# Refining a minibinder against an isochorismatase-like protein

The target is a bacterial isochorismatase-like domain-containing protein. The site lies near its C-terminus, across helices and adjoining loops, and the binder is a helical miniprotein of 92 residues.

Target sequence: MDGKKIGLLRLENCCLHLVDLQESLMVQIHGKDRVVATTRLMLQFARIIKLPIIANTQYKKGLGPYVADLESMMGDIPRPDKVEFGALANGPTRELYASLPESVTTVILCGVESHICIYQTAVGILALGKTPWIVADGVSSRDVGNHQLALQRLRDLGAVIGPSEMIIYELLGRAGTPTFKEVLPLIIGHSA

Starting binder: SSLSPALREFLRIFMRAAERLEAALRTQSPSSPEVQRLKRLVREWSELLVAAFVDEEDEDTKSIVNEIYRAARNPDSPETAARIARLLRELL

Computed backbone of the complex, before any changes:
């Protein structure tokens, strides 16, 4: 990590990647309502600022669709089905990554489980020379202990870990802009 | 009106919270959870309002925004909450 650059992220350097937010998986997830609410916020934000968005399902035939709140918002977001735990082990997902703008060096992650698919996906992102940015309130596991250990391991590997508000304000950059004003209803809707 | 749809939506949500705070202050204890929550929201959202208008050049608009902010520092009476709601309506 010699020569690691210190600076704030720019929106052209980021994409959002949603991992396995399927109803049947989510029912057992610690803090599932927060994970869903945070993911909804991040998805709405990404649409406003026009981030590229990629998603996955895990074994959709058996595990079914995303939670209803998110499913209704997915539209034409590319969402390859996978049986691999790490999304970057999945060929169609690698093709989507290869088609991202070359400026995209940071991948913002929401999804489950922190210690399985999120962990292995983040390791795959690191192997591509990109930085995984883990939305701490947008990822979880069935067991809070597994979740916490996964975040610690990912930090040690060079992932960035932070709350959704941190990355939202980092990408907004300043008050008073047209984009700042566009995001206001999302900010107050999430916190109310 | 020159306001973006998102900014108008924010202003309406804030105005309704101020109206709810007025009603709660008239009918509930100052220590009630609803009054305390609405006071926190009104204070916090007044800060977002100022942030949204930092580059505003119209002096009348700036004056209204600043008046809302000052009133929202201590929104402890129904009359103060009602004033905040009226001032927000003027921005819409």
């Amino acid at each position: 990590m010699d020569g690691k650059k210190i600076g704030l992220l720019r929106l052209e350097n980021c994409c959002l990647h949603l991992v396995d937010l399927q109803e049947s998986l989510m029912v057992q997830i610690h803090g599932k309502d927060r994970v869903v609410a945070t993911t909804r916020l991040m998805l709405q934000f990404a649409r406003i600022i026009k981030l590229p968005i990629i998603a996955n399902t895990q074994y959709k035939k058996g595990l079914g669709p995303y939670v209803a709140d998110l499913e209704s918002m997915m539209g034409d977001i590319p969402r390859p089905d996978k049986v691999e735990f790490g999304a970057l082990a999945n060929g169609p997902t690698r093709e989507l990554y290869a088609s991202l703008p070359e400026s995209v060096t940071t991948v913002i992650l929401c999804g489950v489980e922190s210690h399985i698919c999120i962990y292995q996906t983040a390791v795959g992102i690191l192997a591509l020379g990109k930085t995984p940015w883990i939305v701490a309130d947008g990822v979880s596991s069935r067991d809070v202990g597994n979740h916490q250990l996964a975040l610690q391991r990912l930090r040690d590997l060079g992932a960035v870990i932070g709350p959704s508000e941190m990355i939202i304000y980092e990408l907004l950059g300043r008050a008073g802009t047209p984009t700042f004003k566009e995001v206001l209803p999302l900010i107050i809707g999430h916190s109310a | 009106s020159s306001l973006s749809p998102a900014l108008r939506e924010f202003l309406r949500i804030f105005m309704r919270a101020a109206e709810r705070l007025e009603a709660a202050l008239r009918t509930q204890s100052p220590s009630s959870p609803e009054v305390q929550r609405l006071k926190r929201l009104v204070r916090e959202w007044s800060e977002l309002l100022v942030a949204a208008f930092v580059d505003e050049e119209d002096e009348d608009t700036k004056s209204i925004v600043n008046e809302i902010y000052r009133a929202a520092r201590n929104p402890d009476s129904p009359e103060t909450a009602a004033r905040i709601a009226r001032l927000l309506r003027e921005l819409l």

Initially, binder helix 1 lies against target E182, L184, P185 and I188, while helix 2 and the following loop extend from target A192 to R174. Every residue cited with a number above 92 belongs to the target, and the others belong to the binder.

Each design is compared with the baseline, meaning the best design so far. All structures, gains, losses and ties here are computed rather than measured.

## 1. E9R+I13D+A52L+V54I

The modelled interface deteriorates sharply, and no reliable binding pose emerges. D13 puts a charge where isoleucine touched hydrophobic target I188, and L52 adds bulk close to F180 and L184. Either could be responsible, but the replacements are not tested separately.

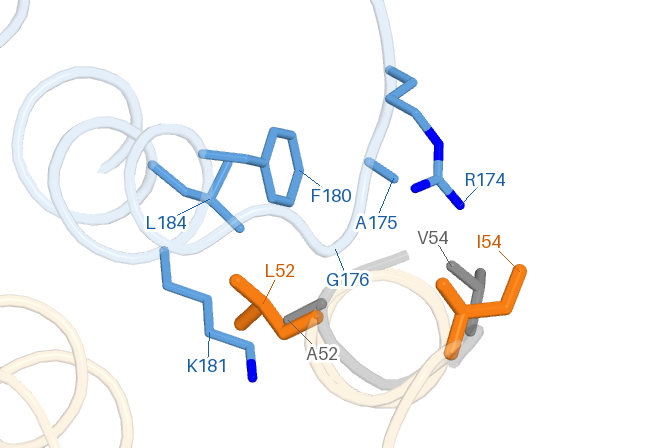
A52L and V54I near target A175, F180 and L184, with old side chains gray, new ones orange and target residues blue. Dashes in these pictures mark polar contacts in a single prediction; the text goes by what most predictions agree on, which may be fewer bonds.

## 2. F10A+I13L+A51L

The modelled interface improves, making this the baseline. On helix 1, A10 touches target L184 and P185, where phenylalanine touched L184 and I188, and L13 maintains the contact with I188. On helix 2, L51 keeps the backbone hydrogen bond to G176 and the packing against F180, and also reaches A175. Binder W45 gains a hydrogen bond to S191. Better distributed hydrophobic bulk may explain the gain, though no single replacement can claim it.

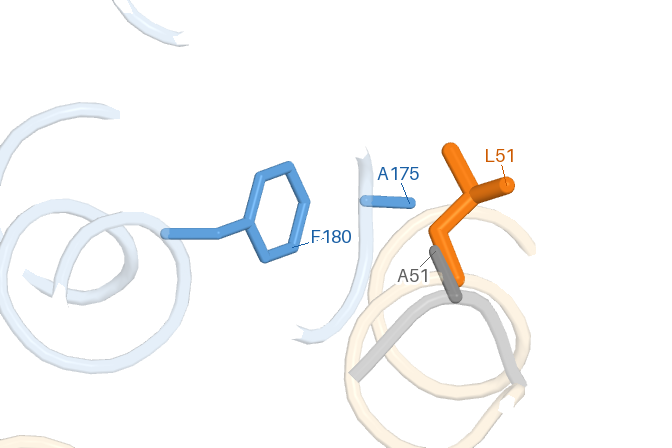
A51L beside target A175 and F180.

## 3. L41I

With this replacement the modelled interface deteriorates. Both side chains only graze target S191 and A192 from helix 2, so the contacts do not explain the loss. Beta-branched isoleucine may simply suit the helix less well, and L41 stays.

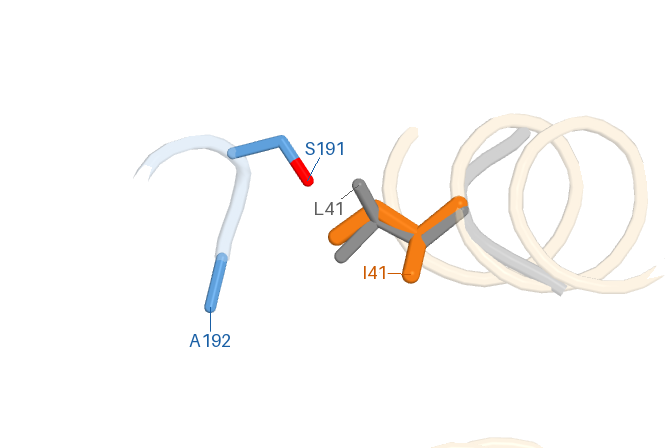
L41I beside target S191 and A192.

## 4. E9S+L13M+A52I+D55G

The modelled interface deteriorates severely, leaving no dependable pose. Glycine cannot make the salt bridge from loop residue D55 to target R174, and isoleucine may crowd F180, against which A52 rests. The helix 1 replacements also alter side chains facing P185 and I188, so the cause remains uncertain.

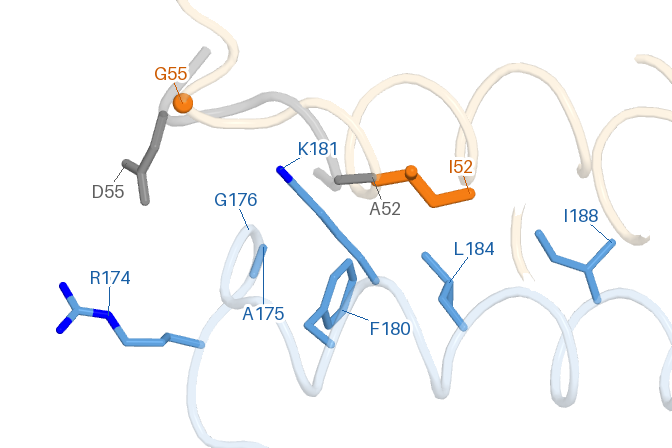
A52I and D55G near target R174, F180 and L184.

## 5. A6M+W45V+A52L+V54Q

Again the modelled interface deteriorates greatly, and the binder cannot be placed with confidence. Valine is much smaller than the tryptophan covering target I188 and A192, while position 52 grows once more beside F180. Both are plausible causes, as are the changes facing P185 and A175.

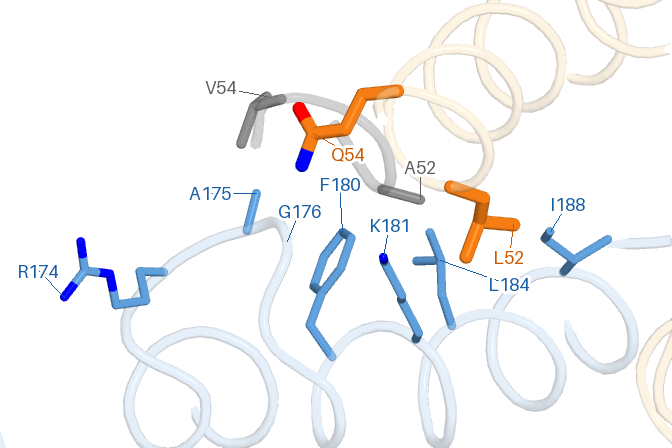
A52L and V54Q near target A175, F180 and L184.

## 6. P30I+V54I+A85I+R86E

The modelled interface is essentially unchanged, so the baseline stands. Loop position 30 and helix 4 positions 85 and 86 make no lasting target contact before or after. I54 rests on target A175 as valine did, suggesting room for an extra carbon. Binder L7 loses its contact with K181.

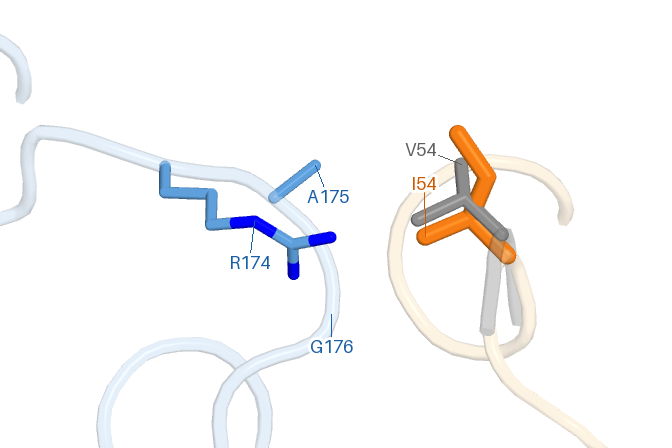
V54I beside target R174, A175 and G176.

## 7. L7I+W45F+L51E+D55E

Here the modelled interface holds level, and nothing is carried forward. I7 still touches target K181, E55 still pairs with R174, and F45 trades a hydrogen bond to S191 for packing. E51 preserves leucine's contacts, presumably through its backbone and the carbon stem of its side chain. A tie like this can hide offsetting effects.

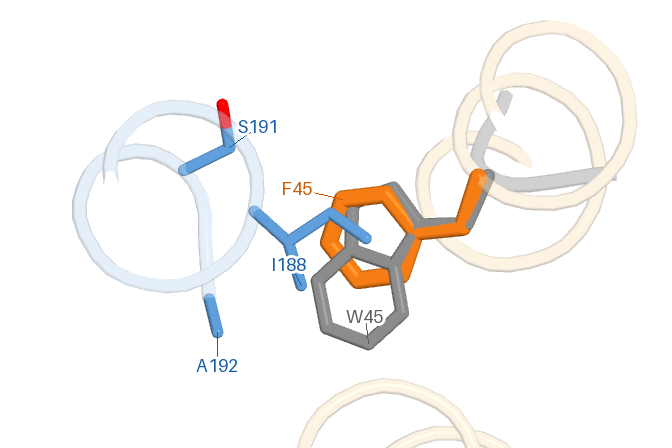
W45F beside target I188, S191 and A192.

## 8. W45F

On its own, this replacement improves the modelled interface and joins the baseline. Phenylalanine lies against target I188, S191 and A192. The hydrogen bond to S191 disappears, as does binder L7's contact with K181, so the smaller ring probably fits the end of the target helix well enough to compensate. It also suggests that the other replacements in design 7 together cancel this benefit.

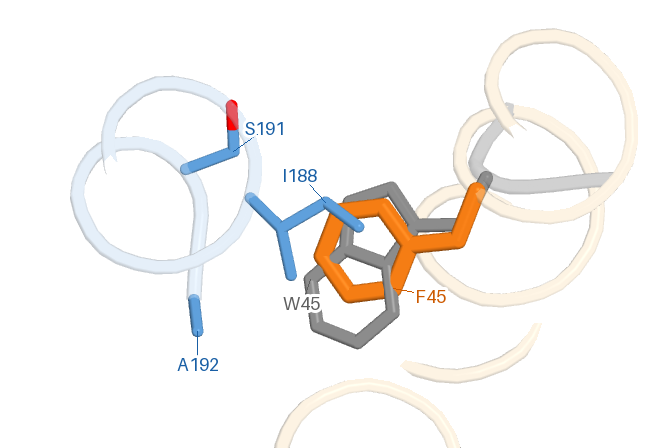
W45F with target I188, S191 and A192.

## 9. E44R

The modelled interface stays about the same. Glutamate has no stable partner at this helix 2 position, whereas arginine forms a salt bridge with target E165. The cost of shedding water and restraining a long side chain may offset the attraction. The baseline keeps E44.

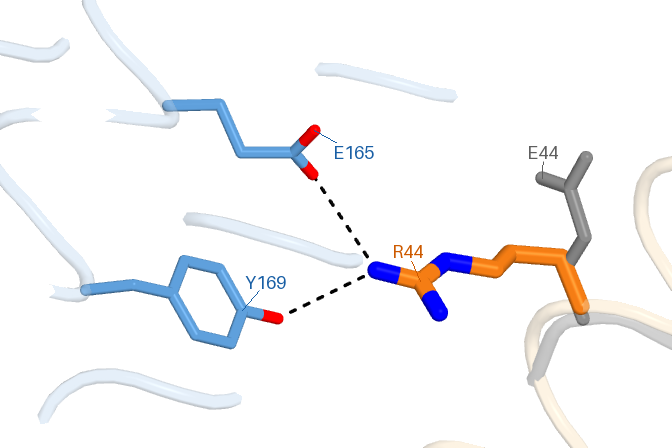
E44R near target E165 and Y169.

## 10. A6K

The modelled interface deteriorates, and A6 stays. Lysine touches target E182 and P185 from helix 1 just as alanine does, without forming a salt bridge to the glutamate. The contacts offer no clear explanation, although a compact side chain may be easier to accommodate.

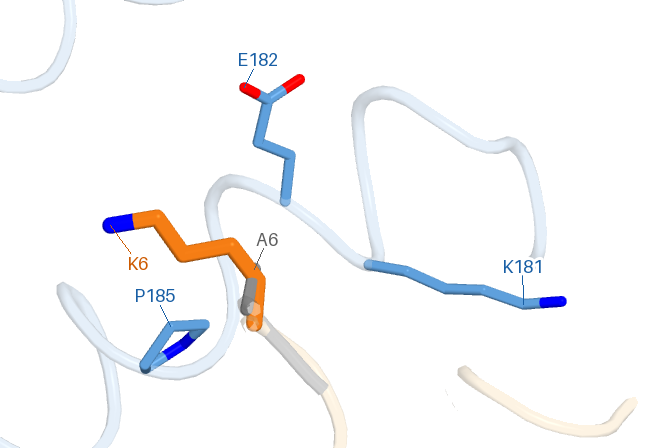
A6K beside target K181, E182 and P185.

## 11. F45R

This replacement makes the modelled interface deteriorate. Arginine still touches target I188 and adds a hydrogen bond to its backbone, but gives up the packing against S191 and A192. The ring's broad coverage appears to be worth more than the polar contact.

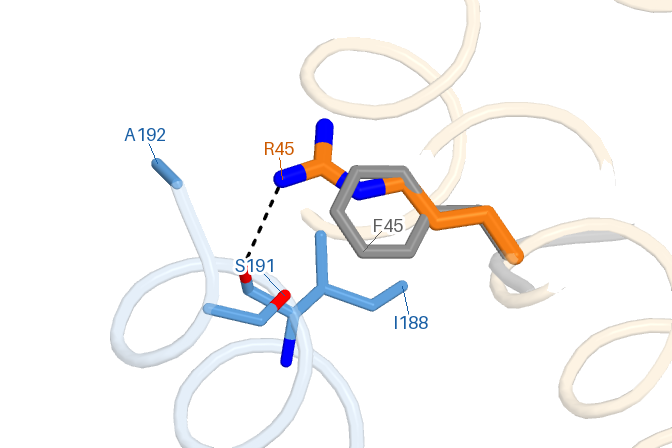
F45R beside target I188, S191 and A192.

## 12. L7D+L13I+F45H+V54I

The modelled interface deteriorates. There are new contacts: D7 forms a salt bridge with target K181, I13 reaches G189, and binder L41 and L48 pick up A192 and I188, respectively. I54 stays on A175. However, the smaller, more polar H45 retains only I188. That resembles the loss with arginine and makes position 45 a reasonable suspect.

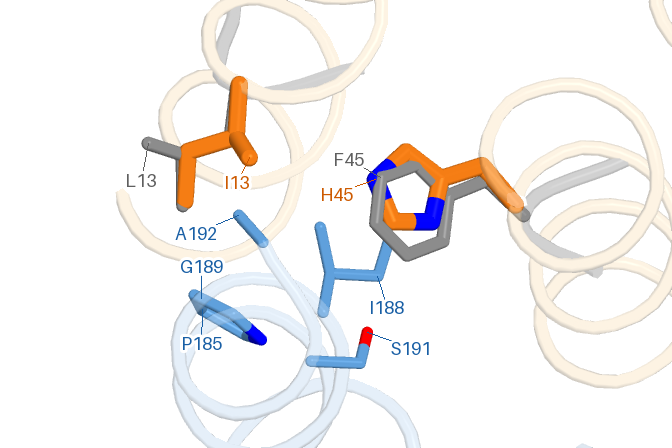
L13I and F45H near target P185, I188, G189, S191 and A192.

## 13. E9D+R37H+L41V+L51K

The modelled interface deteriorates markedly. The shorter D9 and V41 now only brush target P185 and S191, respectively, H37 loses arginine's marginal contacts, and binder F45 no longer packs against S191. K51 keeps leucine's contacts but brings positive charge to the target loop bearing R174. Several losses probably add up.

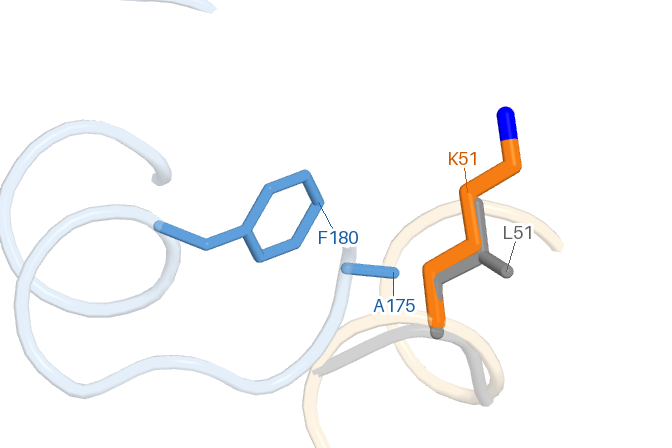
L51K beside target A175 and F180.

## 14. L7E+A17T+E19R+E44R

The modelled interface improves, and all four replacements enter the baseline. On helix 1, E7 packs against target K181 and forms a salt bridge with it, where leucine hardly made contact. T17 skims A192, R19 has no steady partner, and R44 pairs with E165. Since E44R alone is neutral, E7 is an appealing explanation, but the gain belongs to the combination.

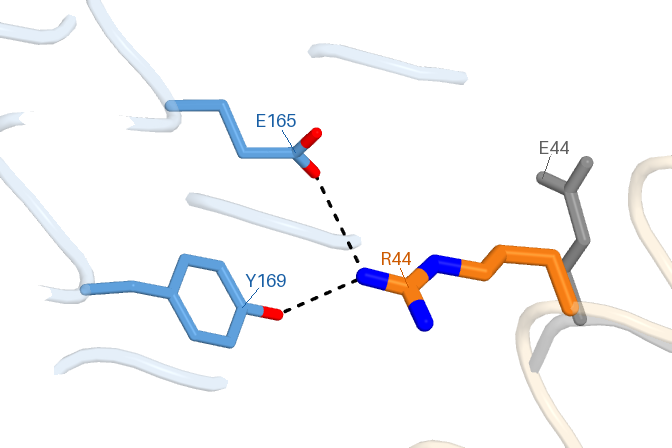
E44R with target E165 and Y169.

## 15. F45L

With leucine, the modelled interface deteriorates. It holds on to target I188 but misses S191 and A192. Binder L41 gains A192, while L48 loses L184. Hydrophobicity alone seems insufficient at position 45, where the reach and flat shape of phenylalanine probably matter.

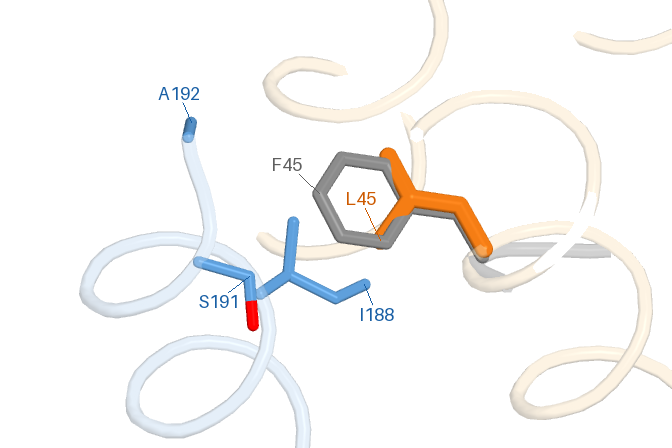
F45L beside target I188, S191 and A192.

## 16. F14N+R44Q+A52V

The modelled interface deteriorates drastically, with no trustworthy pose. Q44 lacks the charge that paired with target E165, and V52 adds bulk against F180. Binder F14 scarcely reaches I188, so asparagine there may instead disturb the binder's own packing. Every design that enlarges A52 loses its pose, though always alongside other replacements.

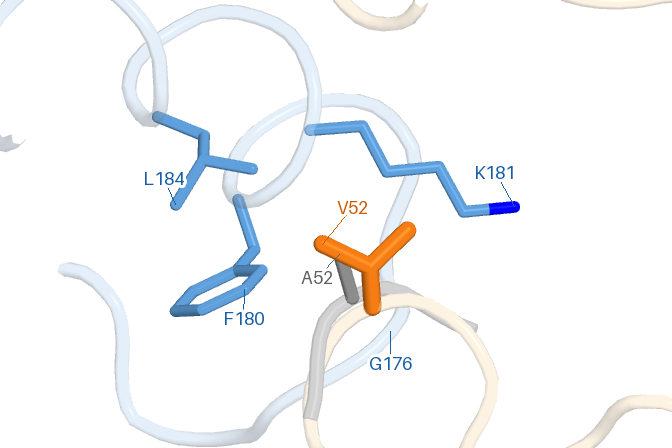
A52V near target G176, F180, K181 and L184.

## 17. R44Q+V54P+D55Y

The modelled interface deteriorates steeply, and the baseline stands. Q44 gives up the salt bridge with target E165 and only grazes S191. P54 touches G176 instead of A175, and Y55 finds no stable contact to replace the bridge with R174. Lost charge pairing and a loop constrained by proline may both contribute.

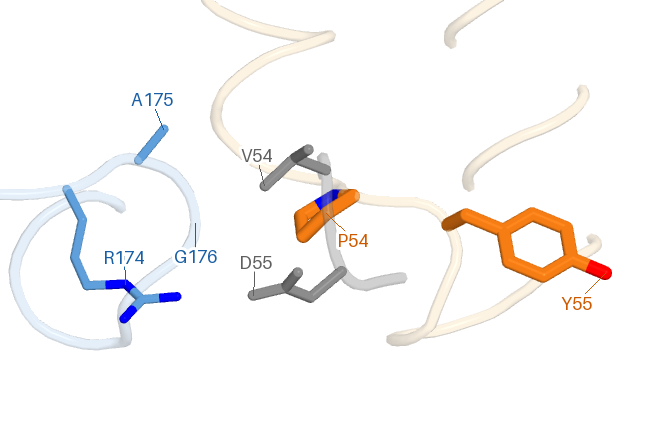
V54P and D55Y beside target R174, A175 and G176.

## The best design and what the target favors

Design 14 is the best overall, with a confidently predicted interface that is greatly improved over the start. It carries L7E+F10A+I13L+A17T+E19R+E44R+W45F+A51L.

Final binder: SSLSPAEREALRLFMRTARRLEAALRTQSPSSPEVQRLKRLVRRFSELLVLAFVDEEDEDTKSIVNEIYRAARNPDSPETAARIARLLRELL

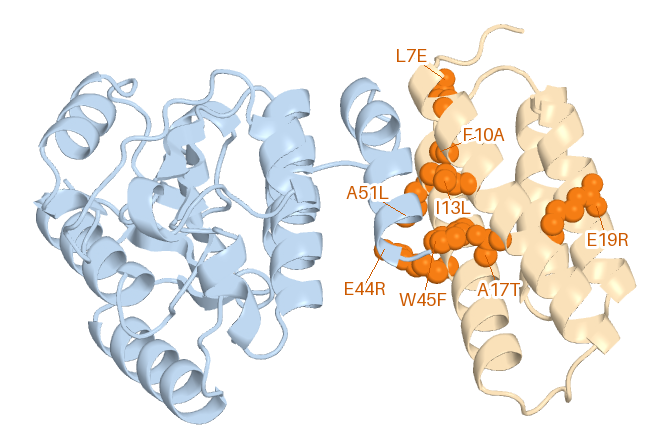
The final complex, with the target pale blue, the binder pale orange and side chains that differ from the start as orange spheres.

The predictions favor a closely fitted hydrophobic center over target F180, L184, P185 and I188. Helix 1 supplies small A6 and A10 and aliphatic L13, with E9 also resting on P185. Helix 2 supplies L41, L48, L51 and small A52, with the backbone at position 51 hydrogen bonded to G176. The clearest preference is for phenylalanine at position 45, which covers I188, S191 and A192 and outperforms tryptophan, arginine and leucine in direct comparisons.

Around that center, the favored design sets V54 against target A175 and matches charges: acidic E7 and D55 face K181 and R174, and basic R44 faces E165. An added salt bridge does not by itself guarantee a gain.

The predictions disfavor lysine at position 6 and isoleucine at 41. Less directly, because the evidence comes from combined replacements, they also argue against enlarging A52 or removing the acidic side chain at position 55.